The target was a DMP19 family protein from Massilia.

Target sequence: MEPGARGFMDECYEALEQAGQCIDRIAEPCRSALIVRGAMAIFHNGGCQYFFEGDFPDKPDYAMIVEAFRRVGLTGIADDLAGLVALFPFEAPHLHVEKRMALLDDPSPDFDTARARLDDRVFAIDCDQVDQVLDEYILRTRVR

Starting nanobody, numbered sequentially along the chain: EVQLVESGGGLVQAGGSLRLSCVASGIKLAYGPVAWYRQPPGNERDWVATIIWDIPRYADSVKGRFTVSRDNAKNTLYLQMNSLEPEDTATYYCWDEDNKIWGQGTLVTVSS

All structures and outcomes described here came from computational predictions, not from experiments.

The first mutant changed I to V at position 55, in the nanobody's CDR2, and left predicted binding essentially unchanged. Valine kept the backbone hydrogen bond and packing with target Y50, while trading contact with target G54 and D55 for I42. The parent sequence was retained.

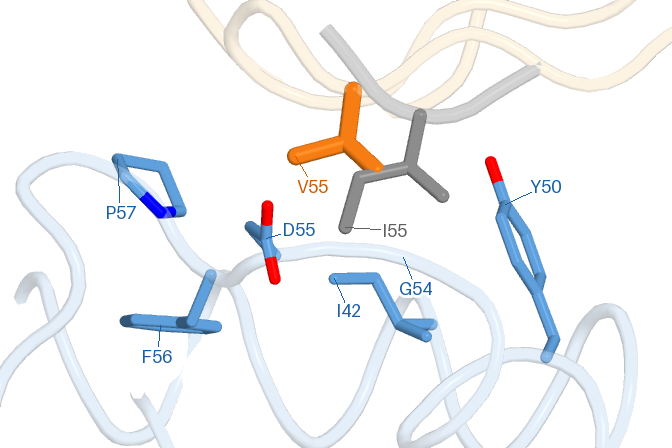
I to V at position 55 near target I42 and Y50, with the old side chain gray, the new one orange and target residues blue. Each close-up shows one of several predicted models, with close polar atoms joined by dashes; the text follows the consensus of the predictions, so the two can differ.

Changing I to F at position 55 was predicted to weaken binding. The ring added contacts with target I42, F51 and F56, but binder I52 lost its packing against target Y50. The extra bulk may have disturbed a neighbor's fit.

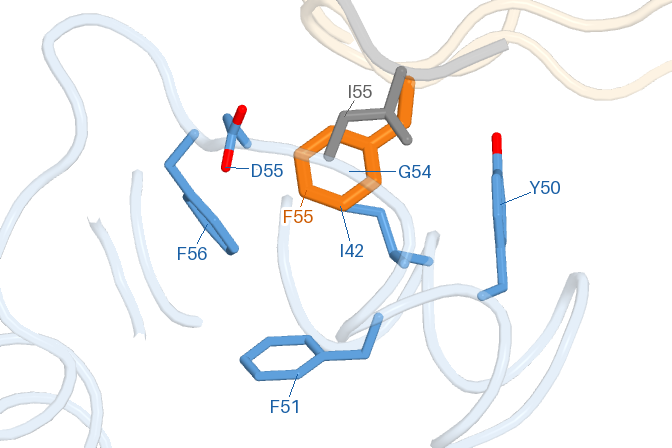
I to F at position 55 among target I42, Y50, F51 and F56.

In CDR3, E to R at position 97 was predicted to weaken binding. Glutamate had only grazed target N45, and arginine made similarly faint contact with N45 and C127. These contacts did not explain the loss, though the charge reversal may have mattered.

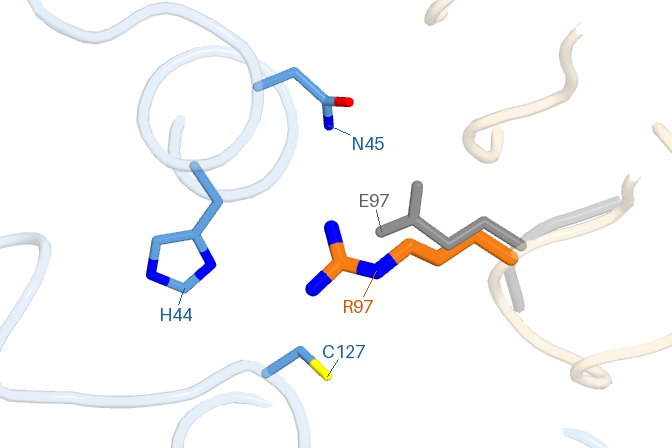
E to R at position 97 near target H44, N45 and C127.

With I to H at position 55, binding was predicted to weaken sharply. Histidine added packing on target I42 and F51, plus hydrogen bonds to the target backbone at F51, G54 and D55. Those gains perhaps could not offset the cost of enclosing a polar ring where a compact hydrophobic side chain had sat.

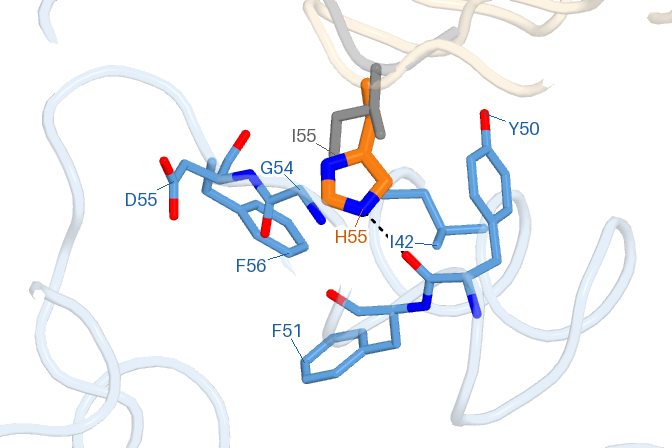
I to H at position 55 beside target Y50, F51, G54 and D55.

The mutation of E to T at position 97 was predicted to weaken binding. The shorter threonine lost the faint contact with target N45 and made no stable replacement. Both substitutions here had removed a negative charge, suggesting that glutamate contributed more than its contacts showed.

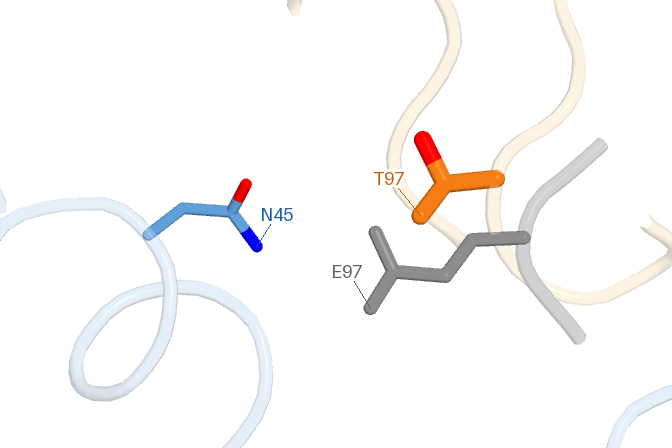
E to T at position 97 near target N45.

In CDR1, Y to I at position 31 was predicted to strengthen binding. Tyrosine had packed on target L16 and Q21 and hydrogen-bonded to Q21, whereas isoleucine lay against the hydrophobic L34. Binder W53 gained contact with target I35, D54 with target P57, and N72 took up a hydrogen bond to target Q21, although binder R57 lost one to the target's N45 backbone. The smaller residue may have let the loops settle more closely. This mutant became the parent sequence.

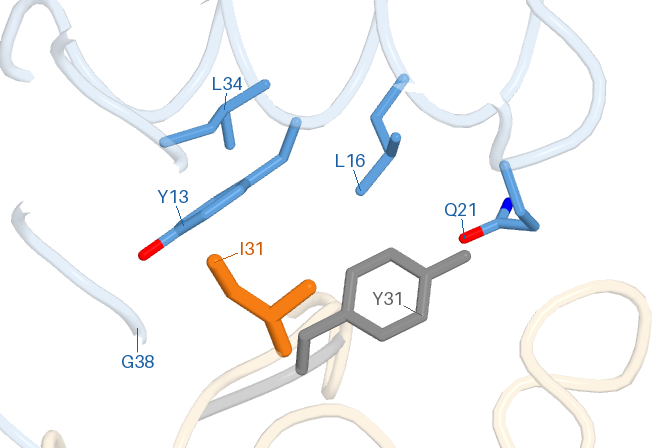
Y to I at position 31 near target L16, Q21 and L34.

Combining A to Y at position 30 with I to H at position 55 was predicted to weaken binding. Alanine had touched only target Y13; tyrosine also reached L16, E17 and Q21, hydrogen-bonding to E17. Histidine again bonded to the target's F51 backbone, while binder R57 lost a salt bridge with target E53. Histidine's earlier result made it the likelier culprit, but the effects were not separated.

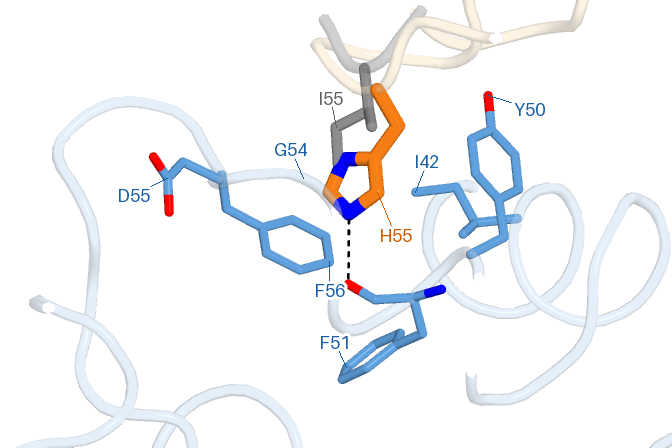
I to H at position 55 among target I42, Y50, F51 and F56.

A mutant with D to I at position 54, in CDR2, was predicted to weaken binding greatly. Both residues packed on target P57, but binder K28 lost its salt bridge with target E17, and binder W53 and I55 lost contact with target I35 and G54, respectively. Aspartate often stabilizes tight turns, so it may have been shaping the loop.

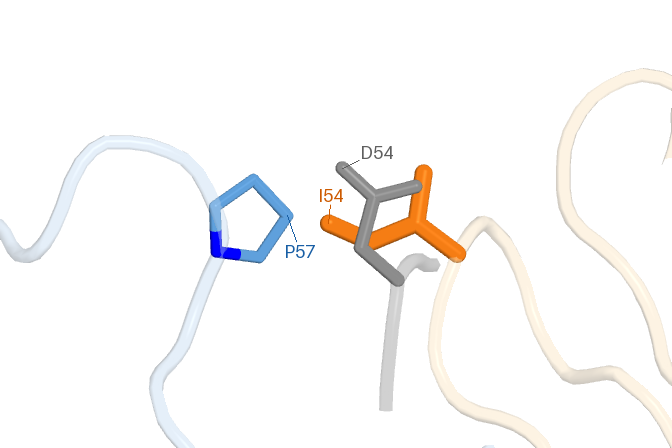
D to I at position 54 beside target P57.

Replacing R with K at position 57, also in CDR2, made little difference to predicted binding, and the parent sequence stayed. Lysine kept the packing on target Y50 but not the salt bridge with target E53. A long, positively charged side chain apparently sufficed without that particular pairing.

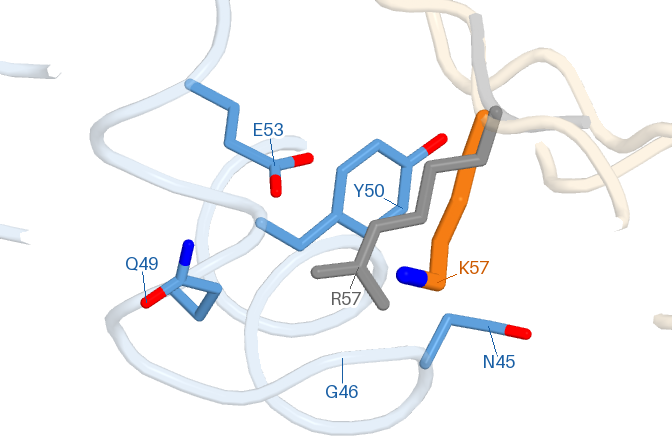
R to K at position 57 near target Y50 and E53.

By comparison, R to Y at position 57 was predicted to weaken binding. Tyrosine exchanged the contacts with target Y50 and E53 for packing on I42 and a hydrogen bond to the D55 backbone. The nanobody shifted, pulling its I52 away from target A41 and N45. A rigid, neutral ring seemed a poor substitute for a flexible, charged chain.

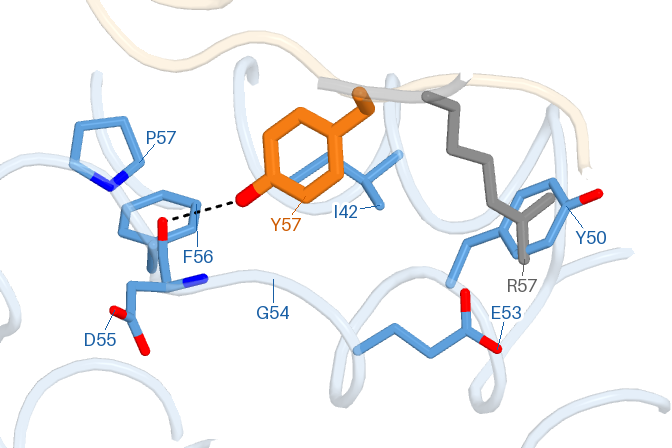
R to Y at position 57 near target I42, Y50, E53 and D55.

For R to T at position 57, binding was predicted to weaken severely. Threonine lost target Y50 and E53 and merely brushed N45. The nanobody again moved, and its D54 left target P57. Threonine probably lacked both the reach and the charge this site favored.

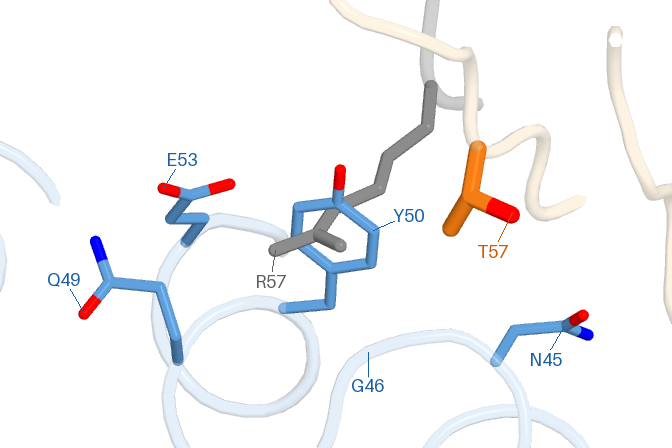
R to T at position 57 near target N45, Y50 and E53.

Two CDR2 mutations together, T to M at position 50 and I to M at position 52, were predicted to weaken binding. Threonine had scarcely reached target Y50, while isoleucine had packed on A41, I42, N45 and Y50. In a shifted arrangement, binder M50 covered target A41 and I42, and M52 met target G38, I42, F56 and P57. Binder W53 lost target G38, suggesting that the longer chains had displaced it.

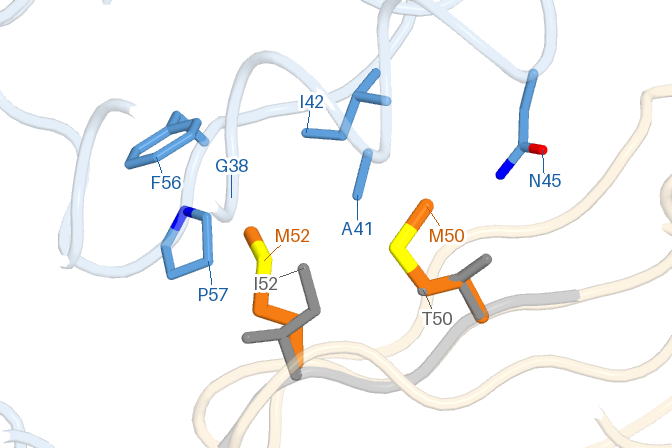
T to M at position 50 and I to M at position 52 near target G38, A41 and I42, with the parent overlaid on the mutant.

Pairing I to F at position 52 with I to L at position 55 was predicted to weaken binding drastically. Both isoleucines had packed on target Y50, but the mutant could not be placed reliably, so its contacts were unknown. Crowding by phenylalanine was plausible, though leucine could also have contributed.

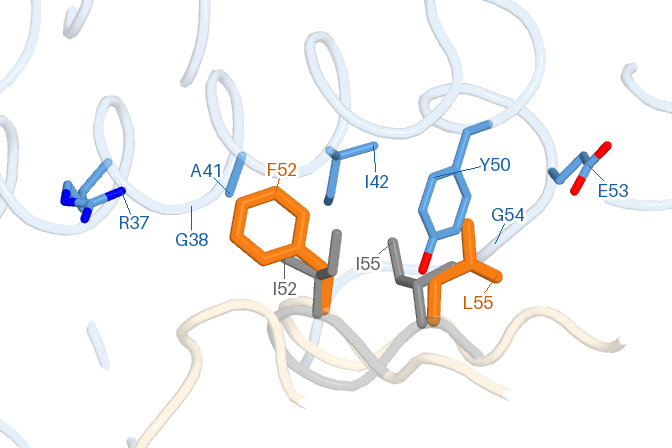
I to F at position 52 and I to L at position 55, overlaid on the parent complex near target A41, I42 and Y50.

In CDR3, D to I at position 98 was predicted to weaken binding. Aspartate's salt bridge with target R37 gave way to packing against target R6. A hydrophobic residue presumably suited this positively charged patch less well than an acidic one.

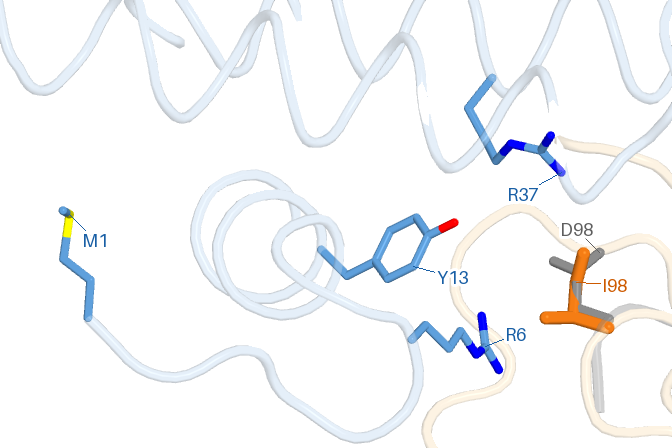
D to I at position 98 near target R6 and R37.

When I to Y at position 52 accompanied D to H at position 98, binding was predicted to weaken markedly. No dependable arrangement emerged. The mutant put a large ring where isoleucine had met target A41 and I42, and also removed the acidic partner of target R37; either could have been responsible.

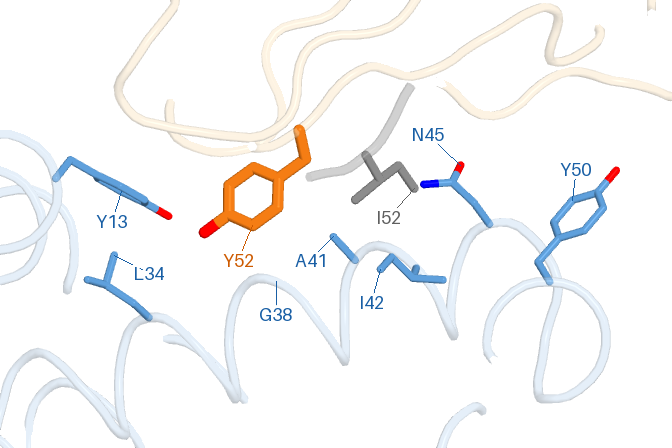
I to Y at position 52 near target A41, I42, N45 and Y50.

The combination of R to N at position 57 and N to G at position 99 was predicted to weaken binding. Binder N57 still touched target Y50 but formed no salt bridge with E53, and binder I55 lost target G54 and D55. Position 99, in CDR3, made no lasting contact before or after. The result fitted a preference for length and charge at 57, though glycine might also have loosened CDR3.

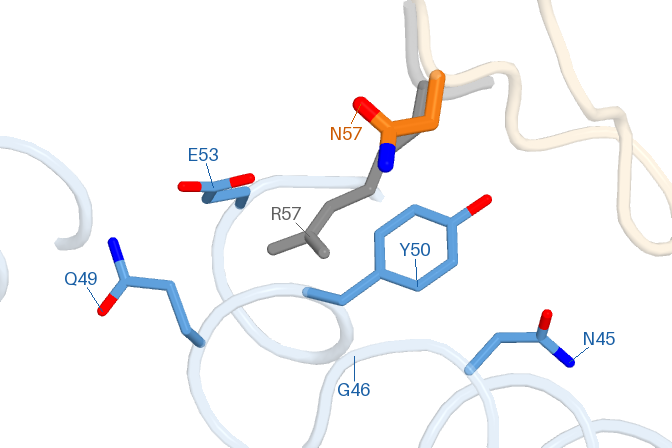
R to N at position 57 near target Y50 and E53.

Together, A to Y at position 30 and I to V at position 52 were predicted to strengthen binding. Tyrosine extended alanine's contact with target Y13 to E14 and E17, hydrogen-bonding to E14. Valine kept isoleucine's packing partners and added a backbone hydrogen bond to target Y50, while binder W53 traded target I35 for L16 and L34. Broader coverage by CDR1 and a closer CDR2 fit could both have helped, but neither mutation was tested alone. This mutant became the parent sequence.

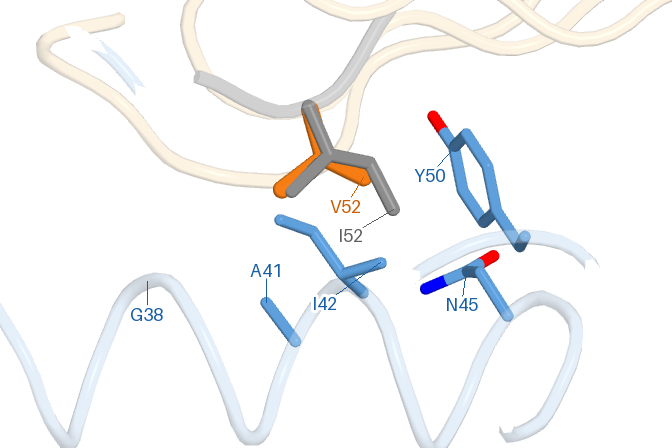
I to V at position 52 among target A41, I42, N45 and Y50.

On this background, I to V at position 55 was predicted to strengthen binding. Valine preserved the packing on target I42 and Y50 and the backbone hydrogen bond to Y50, and added target P57, while binder V52 lost target N45. The same mutation had been neutral earlier, so its benefit apparently depended on the intervening changes. It was carried forward.

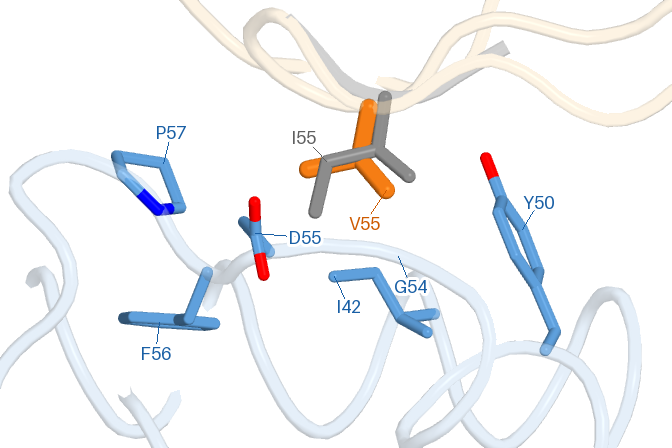
I to V at position 55 near target I42, Y50 and P57.

The best design thus carried Y30, I31, V52 and V55. It had a confidently modelled interface and was predicted to bind far more strongly than the starting nanobody.

Final sequence: EVQLVESGGGLVQAGGSLRLSCVASGIKLYIGPVAWYRQPPGNERDWVATIVWDVPRYADSVKGRFTVSRDNAKNTLYLQMNSLEPEDTATYYCWDEDNKIWGQGTLVTVSS

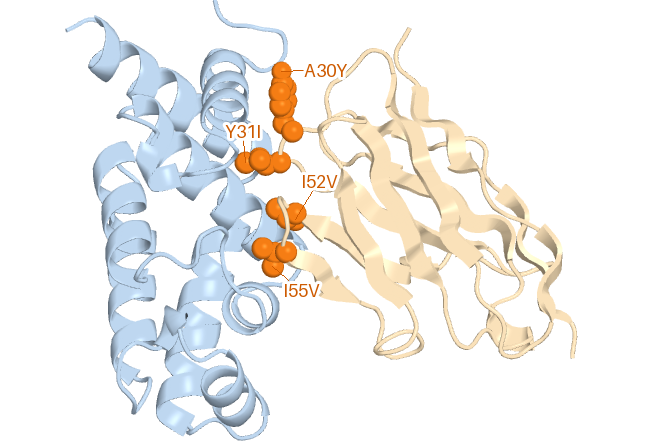
The final complex, with the target pale blue, the binder pale orange and side chains differing from the start as orange spheres.

Overall, the predictions favored a compact hydrophobic center in CDR2, with valines at binder positions 52 and 55 against target I42 and Y50. Beside them, binder W53, which was never varied, spanned target L16, I23, L34, G38, F56 and P57. In CDR1, they favored isoleucine over tyrosine at 31, and the best design placed tyrosine at 30 along the target helix bearing Y13, E14 and E17.

Around this center, the predictions favored keeping the binder's charged residues: arginine or lysine at 57 near target Y50 and E53, aspartate at 54, glutamate at 97 by target N45, and aspartate at 98 opposite target R37. The unvaried binder K28 also paired with target E17. They disfavored rings at 55, combinations with bulkier residues at 52, neutral residues at 57, and loss of those acidic side chains, even when a mutation added contacts.